# Nanobody replacements against a DUF357 protein

The target is the DUF357 domain-containing protein from Candidatus Aenigmatarchaeota archaeon.

Target sequence: MSTEEKLREEIKKWMKRLEEAVEKTRALNNKGGEFLANIKAYQSDSLHFYQKGDLIRSFEALIWAWAYLEIGKDIGILG

Starting nanobody, numbered sequentially along the chain: DVQLQASGGGSVQAGGSLRLSCVASQNIVGRKVMGWYRQVPGSQRERVALILPKFIYYAGSVEGRFTISRDNAKNSIYLQMNNLKPEDSAVYYCRARLIGDYWGQGTQVTVSS

Backbone model:
């Protein structure tokens, strides 16, 4: 399996895990709602870049979606 | 590995200002969750400020007095601390999160009343 093929599989795996995590996440205030909207925007960006073959930008968008999810929970605006 | 070097601490009177700097050894400041934490002896490290691409967080105790900023070209983050209070006295640490977790060695801030 090539490095590119491995990266494609990693992105798909983490996209699915992120979708599942986001589905279980709720906004706890208005700022949390803004976070969820931003997370979904990053998910959309990741898919967009994935479909265009820009795997680096796809992965970066995915990582930032996870960062907002983790930070949102950490600071108490997502649950 | 990433190394973070914090500086700019010192002693000031209450009401004074200090600016902390944190320089990373690699070009990572725009690609990590960067932040400042502080610790007094006997306590856990307390989150002070975080910076993400489209979001800045401040602890309630420092909001309006402290400003975090980032300079990607210098691979640095800063903490401008205004209207300092004795309860702001602590060792201040910078941290880089997201795919790794790295801490600086800390810089002492002492605010006398």
């Amino acid at each position: 399996m090539s490095t590119e093929e491995k990266l494609r599989e990693e992105i798909k795996k983490w996209m699915k895990r992120l979708e599942e995590a986001v589905e279980k996440t709720r906004a706890l205030n208005n700022k949390g709602g803004e976070f969820l909207a931003n997370i979904k925007a990053y998910q959309s960006d990741s898919l967009h870049f994935y479909q265009k073959g820009d795997l680096i930008r796809s992965f970066e968008a995915l990582i930032w979606a996870w960062a907002y999810l983790e930070i949102g929970k950490d600071i108490g605006i997502l649950g | 590995d990433v190394q973070l070097q914090a500086s700019g601490g010192g002693s000031v009177q209450a009401g004074g200002s200090l600016r902390l700097s944190c320089v990373a050894s690699q070009n990572i400041v725009g690609r990590k969750v960067m932040g400042w934490y502080r610790q007094v002896p006997g306590s856990q490290r307390e989150r002070v400020a975080l910076i993400l691409p489209k979001f800045i967080y401040y602890a309630g105790s420092v909001e309006g007095r402290f400003t975090i900023s980032r300079d990607n070209a210098k691979n640095s983050i800063y903490l401008q601390m205004n209207n300092l209070k004795p309860e702001d006295s602590a060792v201040y640490y910078c941290r880089a999160r997201l795919i790794g977790d790295y801490w600086g060695q800390g810089t002492q801030v002492t605010v006398s009343s």

All structures and binding outcomes here are computed predictions rather than measurements.

## 1. Mutant K54I

Which direction does binding move with K54I?

Downward, in the prediction. The binder's Lys54, in the CDR2 loop, hydrogen-bonds through its backbone to target Tyr68. Isoleucine could in principle keep that bond, yet the mutant cannot be placed reliably on the target. A branched, nonpolar side chain may suit this spot less than a long, charged one. Lysine stays.

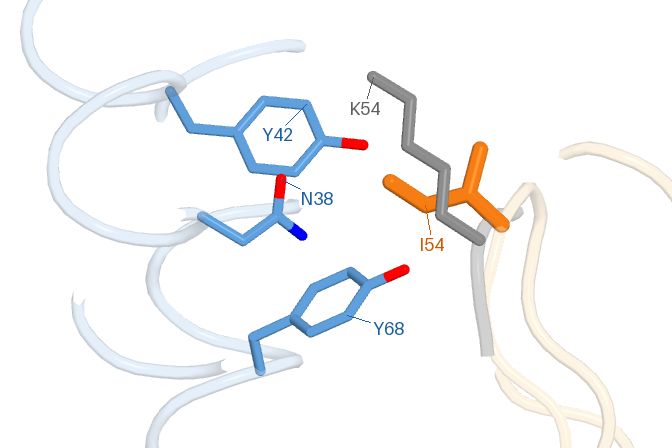
K54I overlaid on the earlier design's pose near target Asn38, Tyr42 and Tyr68, with the old side chain gray, the new one orange and target residues blue. Each close-up shows one of several predicted models, with close polar atoms joined by dashes; the text follows the consensus of the predictions, so the two can differ.

## 2. Mutant L50F, R97E

What consequence do L50F and R97E have for binding to the target?

Predicted binding becomes weaker, and both are dropped. The binder's Leu50 rests against target Ile71, while its Arg97, in CDR3, forms a salt bridge with target Asp74. The mutant has no dependable modelled position. Glutamate would probably repel Asp74, and phenylalanine might crowd Ile71, but their effects cannot be separated.

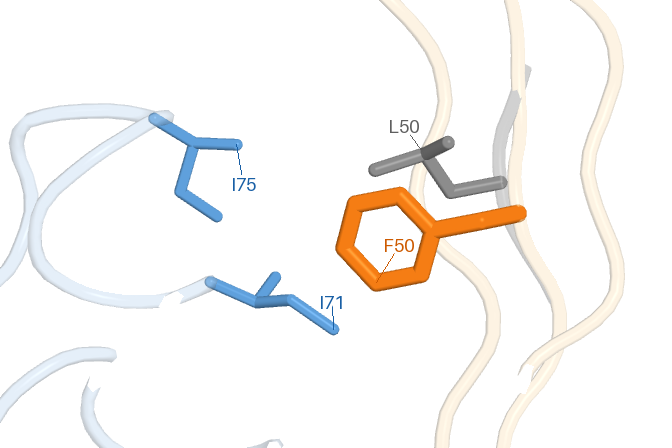
L50F beside target Ile71 and Ile75.

## 3. Mutant R97M

Would ordering R97M give me a better binder than I have now?

No, a worse one is predicted. Methionine is long and flexible like the binder's Arg97, but has no charge to pair with target Asp74. Losing that salt bridge with nothing to compensate is a plausible cause, though the mutant's placement is too uncertain to confirm it. The starting design remains the best design so far.

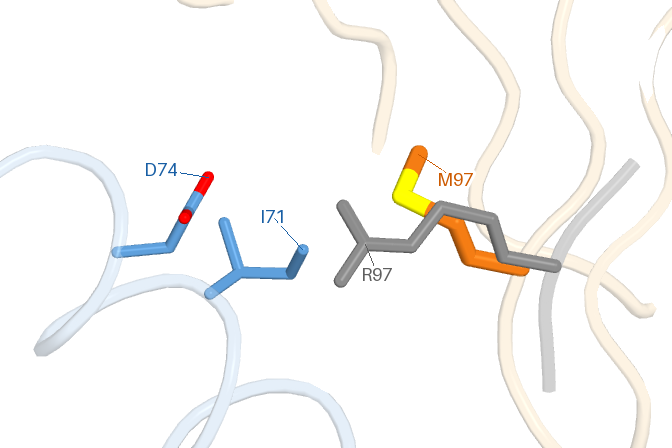
R97M beside target Ile71 and Asp74.

## 4. Mutant F55N, L98I

F55N with L98I: keep or toss, binding-wise?

Keep; predicted binding improves. The binder's Phe55 lies against target Lys31, Phe35 and Ile75. Asn55 retains Phe35, adds contact with target Tyr68, and hydrogen-bonds to both Tyr68 and target Asn38. Meanwhile, isoleucine at binder position 98 trades target Ile63 and Trp64 for Glu70, keeping Ala67.

Nearby, the binder's Pro53 gains target Tyr68 and its Arg97 gains Ile71, while its Leu50 loses Ile71 and its Leu52 loses Trp64. The new hydrogen bonds may help, but the credit belongs to the pair, and both carry forward.

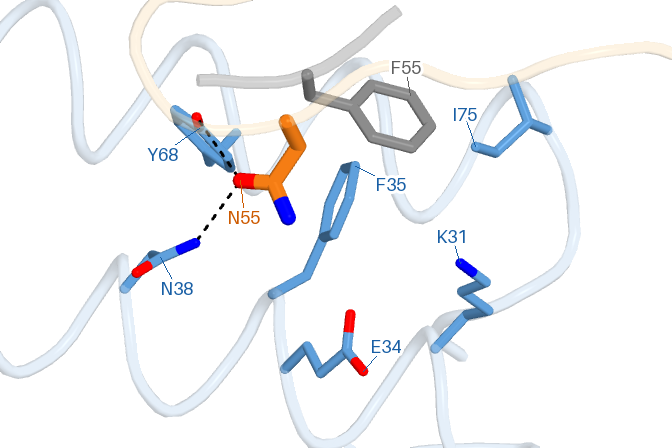
F55N among target Lys31, Phe35, Asn38, Tyr68 and Ile75.

## 5. Mutant G30R, K54R, Y57V

Which direction does binding move with G30R, K54R and Y57V?

Upward, as modelled. The binder's Arg54 keeps lysine's contact with target Asn38 and its backbone bond to Tyr68. It also lies against target Tyr42, hydrogen-bonds to it and forms a salt bridge with Asp45. Arginine's broad, charged tip is well suited to serving several partners at once.

The binder's Val57 adds target Phe35 to the existing Ile75 contact, while its position 30 only grazes target Trp64 before and after. No replacement is isolated here, and all three enter the best design so far.

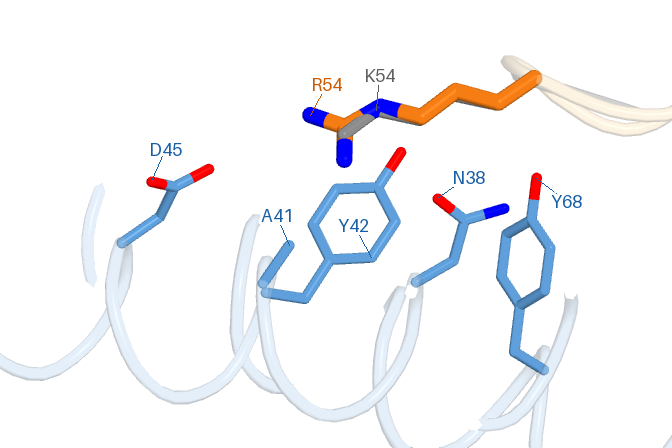
K54R with target Asn38, Tyr42, Asp45 and Tyr68.

## 6. Mutant R54D, N55Y, I98S

What consequence do R54D, N55Y and I98S have for binding?

Computed binding becomes much weaker, and no trustworthy complex emerges. Aspartate would bring a negative charge toward target Asp45. Tyrosine removes the small amide that bonds to target Asn38 and Tyr68, and serine offers little surface to target Ala67, Glu70 and Ile71. Any of these could contribute, and none is kept.

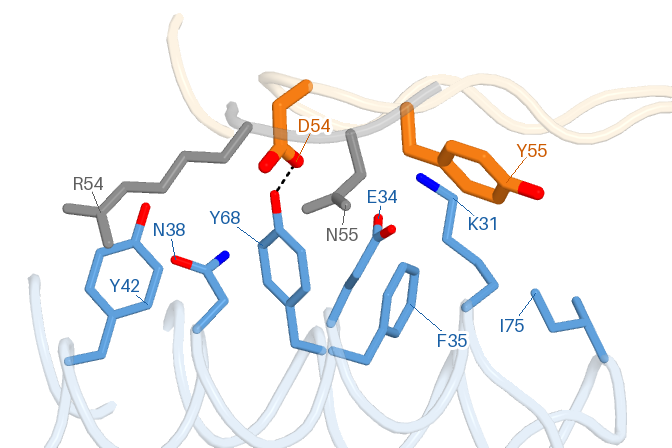
R54D and N55Y near target Phe35, Asn38, Tyr42 and Tyr68.

## 7. Mutant R30L, R54T

Would ordering R30L with R54T give me a better binder?

No, the prediction is a far worse binder with no settled position on the target. The binder's Arg30 only brushes target Trp64, whereas its Arg54 engages Asn38, Tyr42 and Asp45. Threonine's short reach is therefore the likelier problem, although the pair does not prove it. Both arginines stay.

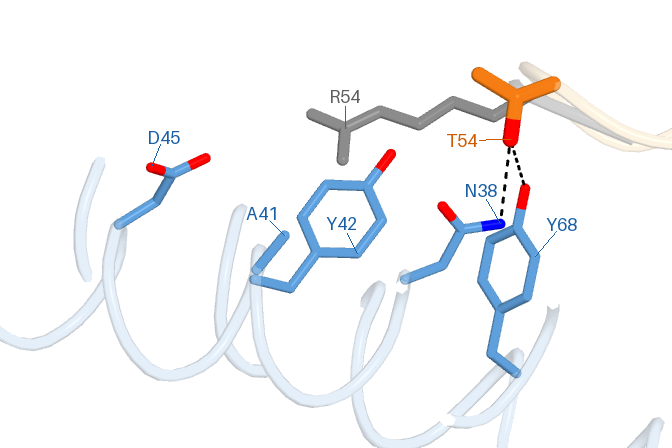
R54T near target Asn38, Tyr42, Asp45 and Tyr68.

## 8. Mutant R30F, V33Y

R30F with V33Y: keep or toss?

Toss; modelled binding worsens sharply. In CDR1, the binder's Val33 sits against target Trp64 and Ile71, and its Arg30 hardly reaches Trp64. Tyrosine may be too large for valine's space. Without a reliable structure of the mutant complex, that remains an inference, and phenylalanine may share the blame.

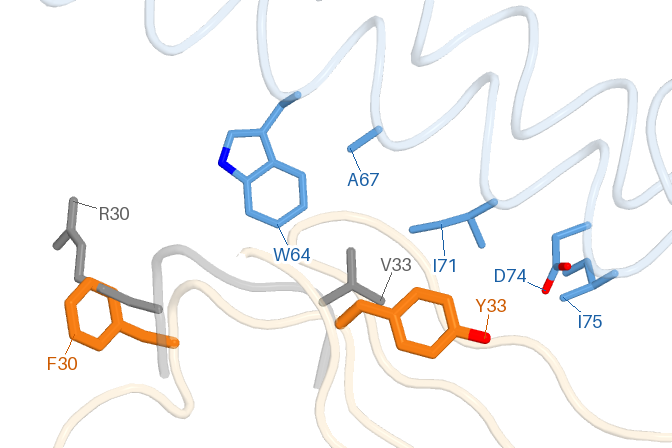
V33Y and R30F around target Trp64, Ala67 and Ile71.

## 9. Mutant P53T, R54I

Which direction does binding move with P53T and R54I?

Steeply downward, by prediction. The binder's Pro53 leans on target Trp64 and Tyr68, while Thr53 keeps Trp64 and hydrogen-bonds to Tyr42 and Tyr68. The binder's Ile54, however, retains only the backbone bond to Tyr68, giving up target Asn38, Tyr42 and Asp45. Threonine's bonds apparently cannot offset the loss of arginine's network, proline's rigidity or both. Neither replacement is kept.

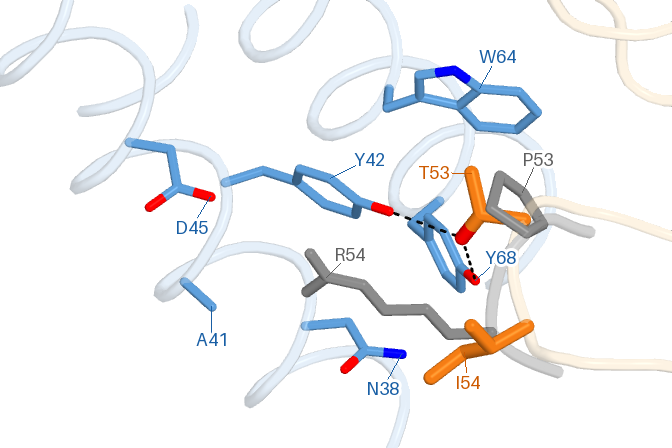
R54I and P53T with target Tyr42, Asp45, Trp64 and Tyr68.

## 10. Mutant I98L

What consequence does I98L have for binding?

Essentially none; predicted binding is about the same. Restoring the binder's original leucine exchanges target Glu70 and Ile71 for Ile63 and Trp64, with Ala67 touched either way. These equally sized hydrophobic side chains seem to make comparable use of the helix, which suggests that F55N drives the gain in mutant 4. Ile98 stays.

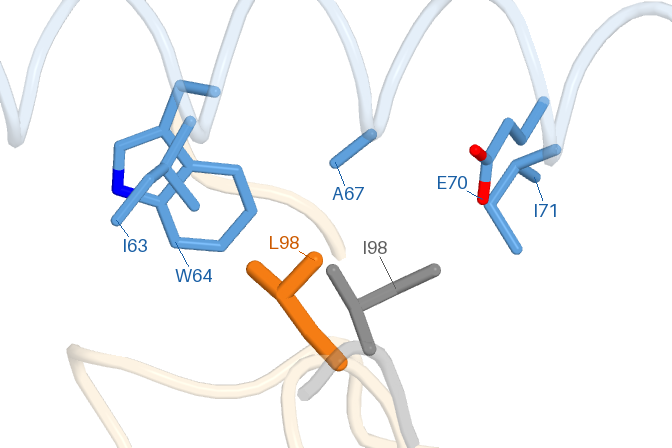
I98L among target Ile63, Trp64, Ala67, Glu70 and Ile71.

## 11. Mutant V33I

Would ordering V33I give me a better binder than I have now?

No, a far worse one is expected. The binder's Ile33 touches target Trp64 and Ile71 just as Val33 does, so the contacts do not explain the drop. One possibility is that this spot has no room for even one more carbon, which would also fit the tyrosine in mutant 8. Valine stays.

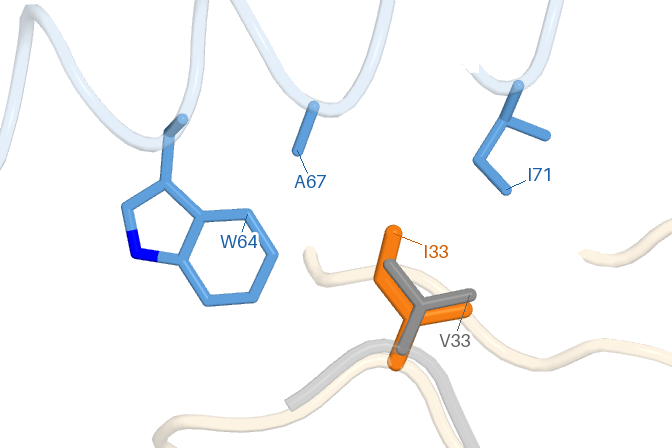
V33I beside target Trp64, Ala67 and Ile71.

## 12. Mutant I98W

I98W: keep or toss, binding-wise?

Keep; computed binding improves. Like isoleucine, the binder's Trp98 meets target Ala67 and Glu70. It gives up Ile71, but gains target Trp66 and a hydrogen bond to the backbone of Ile63. The binder's Leu50 also picks up target Ile75.

Tryptophan's broad ring and its NH donor probably supply what leucine and isoleucine cannot. This mutant becomes the best design so far.

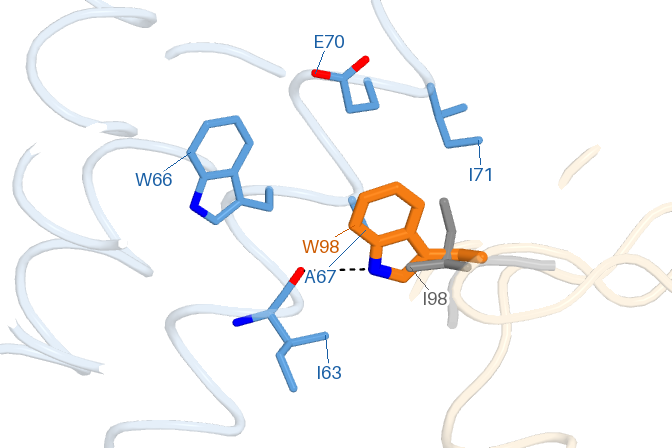
I98W with target Ile63, Trp66, Ala67 and Glu70.

## 13. Mutant R97Y

Which direction does binding move with R97Y?

Nowhere; the prediction stays roughly flat. The binder's Tyr97 keeps arginine's contact with target Ile71 but loses the salt bridge to Asp74. Elsewhere, its Val33 regains target Trp64 and its Leu50 leaves Ile75.

The salt bridge thus appears dispensable here. A ring may compensate better than the methionine of mutant 3, or the interface may now depend less on this position. Arg97 is retained.

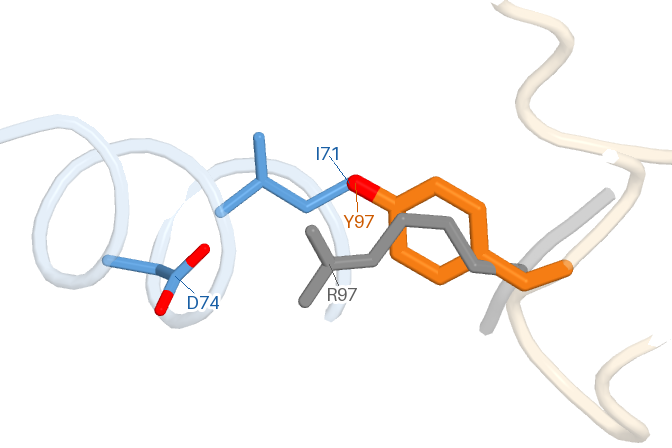
R97Y beside target Ile71 and Asp74.

## 14. Mutant P53M

What consequence does P53M have for binding?

Binding becomes much weaker in the model. The binder's Pro53 touches both target Trp64 and Tyr68, but Met53 reaches only Trp64, and the neighbouring Arg54 loses target Asn38. Proline restricts the backbone, so it may hold CDR2 in a shape that serves both positions. It stays.

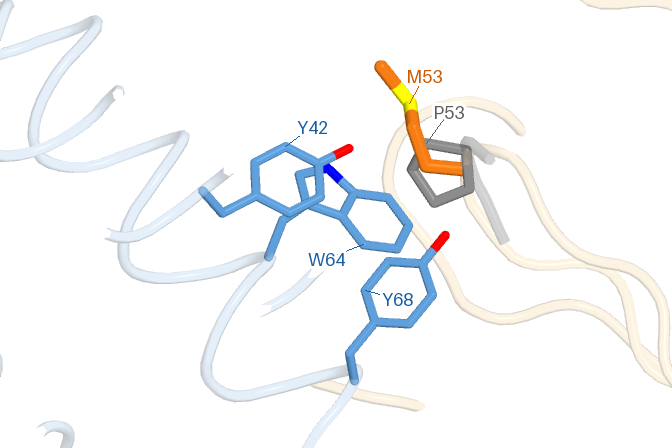
P53M near target Tyr42, Trp64 and Tyr68.

## 15. Mutant R30H

Would ordering R30H give me a better binder?

No, a roughly equivalent one is predicted. In the best design so far, the binder's Arg30 now forms a salt bridge with target Glu60. Histidine loses it and merely skims target Trp64. The bridge seems to add little, as is common for charge pairs exposed to water. Arg30 remains.

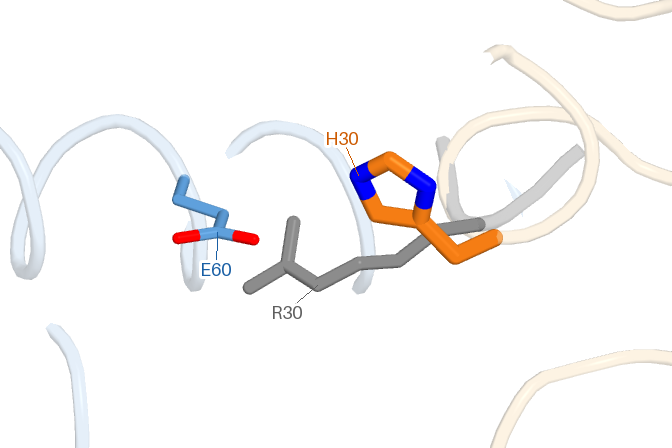
R30H with target Glu60.

## 16. Mutant R30N, K32W, R54F

R30N, K32W and R54F: keep or toss?

Toss; predicted binding worsens greatly, and the binder's placement becomes uncertain. Asparagine cannot form the salt bridge to target Glu60, and tryptophan adds bulk where the binder's Lys32 scarcely meets target Trp64. Phenylalanine lacks the charge and donors that Arg54 offers target Asp45 and Tyr42. That loss is a likely contributor, though it is not tested alone.

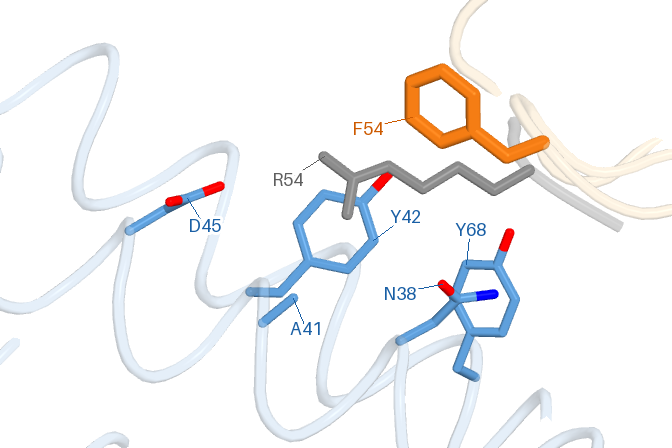
R54F near target Asn38, Tyr42, Asp45 and Tyr68.

## 17. Mutant R31K, W98L

Which direction does binding move with R31K and W98L?

Downward, as computed, so neither is kept. Binder position 31 has only a glancing contact with target Trp64 either way. The binder's Leu98 lies against target Ile63, Trp64 and Ala67, giving up Trp66, Glu70 and the backbone hydrogen bond. Its Val33 gains Trp64 and its Leu50 loses target Ile75. Removing tryptophan is the likelier cause, in line with mutants 10 and 12.

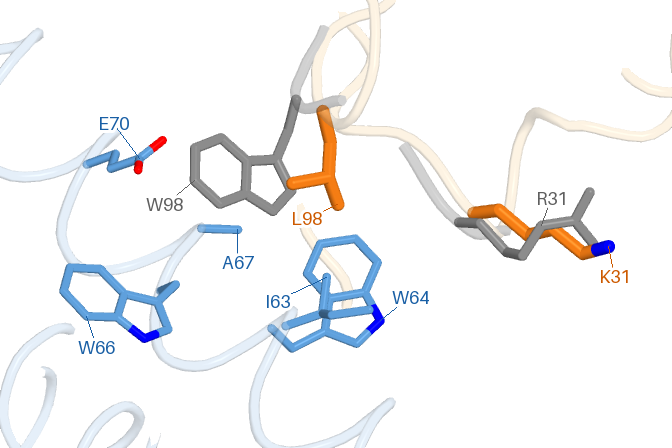
W98L and R31K with target Ile63, Trp64, Trp66, Ala67 and Glu70.

## 18. Mutant R31I, L50V, R54K

What consequence do R31I, L50V and R54K have for binding?

Modelled binding becomes much weaker, with no credible bound arrangement. The binder's Arg31 is marginal to the interface, while shortening its Leu50 could cost the contact with target Ile75. Lysine preserves Arg54's charge but may fail to engage target Tyr42 and Asp45, as before mutant 5. The causes remain entangled, and all three are dropped.

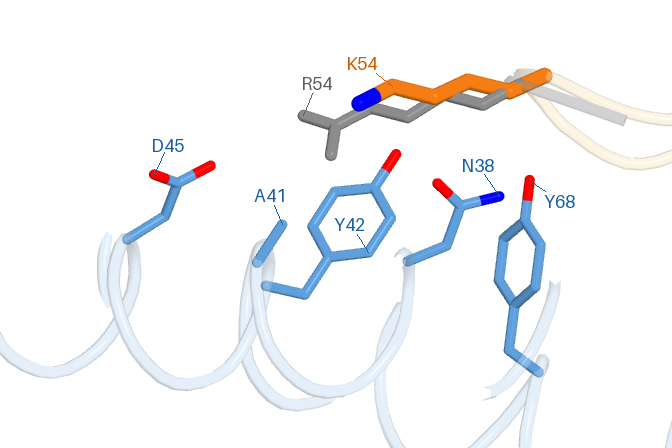
R54K near target Asn38, Tyr42, Asp45 and Tyr68.

## 19. Mutant R31K, R97Y

Would ordering R31K with R97Y give me a better binder than I have now?

No, the prediction is about equivalent, and neither is adopted. The binder's Lys31, like arginine, only grazes target Trp64. Its Tyr97 keeps target Ile71 and loses Asp74, which now pairs with the binder's framework Arg47, perhaps in compensation. Again the binder's Val33 gains Trp64 and its Leu50 loses target Ile75. The match with mutant 13 suggests that R31K is close to neutral.

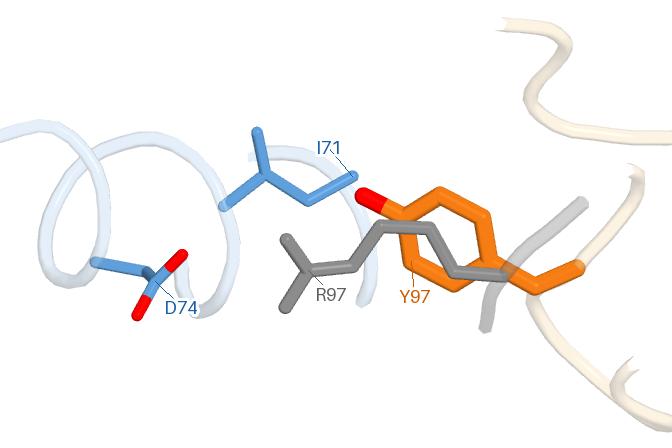
R97Y next to target Ile71 and Asp74.

## Which design comes out best?

Mutant 12 does, carrying G30R, K54R, F55N, Y57V and L98W relative to the start. Its predicted binding is far better than the starting nanobody's, and its interface is modelled with confidence.

Final sequence: DVQLQASGGGSVQAGGSLRLSCVASQNIVRRKVMGWYRQVPGSQRERVALILPRNIVYAGSVEGRFTISRDNAKNSIYLQMNNLKPEDSAVYYCRARWIGDYWGQGTQVTVSS

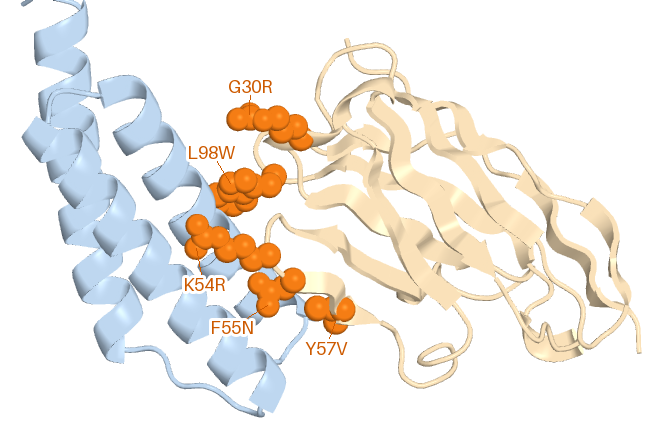
The whole final complex, with the target pale blue, the binder pale orange and side chains that differ from the start as orange spheres.

## What does this target want from a binder?

The predictions favor a CDR2 that combines close packing with polar bonds on this helical surface. The binder's rigid Pro53 fits against target Trp64 and Tyr68. Its Arg54 reaches target Tyr42 and Asp45, and the small amide of its Asn55 bonds to target Asn38 and Tyr68. Around them, the binder's hydrophobic Leu50, Leu52 and Val57 cover target Phe35, Tyr68 and Ile75.

At binder position 98, the predictions favor tryptophan over leucine or isoleucine, with its ring against target Trp66, Ala67 and Glu70 and a hydrogen bond to the Ile63 backbone. Binder position 33 does best with a small valine against target Ile71. There is more freedom at binder position 97, where arginine and tyrosine fare alike in the final design, and at position 30, which accepts histidine.

The predictions argue against enlarging the binder's Val33, replacing its Pro53, or putting methionine or glutamate at its position 97, though those two are tested only in the starting design. They also favor leaving the binder's Arg54 alone: every mutant that replaces it, even with lysine, is predicted to bind far worse, although each carries other replacements too.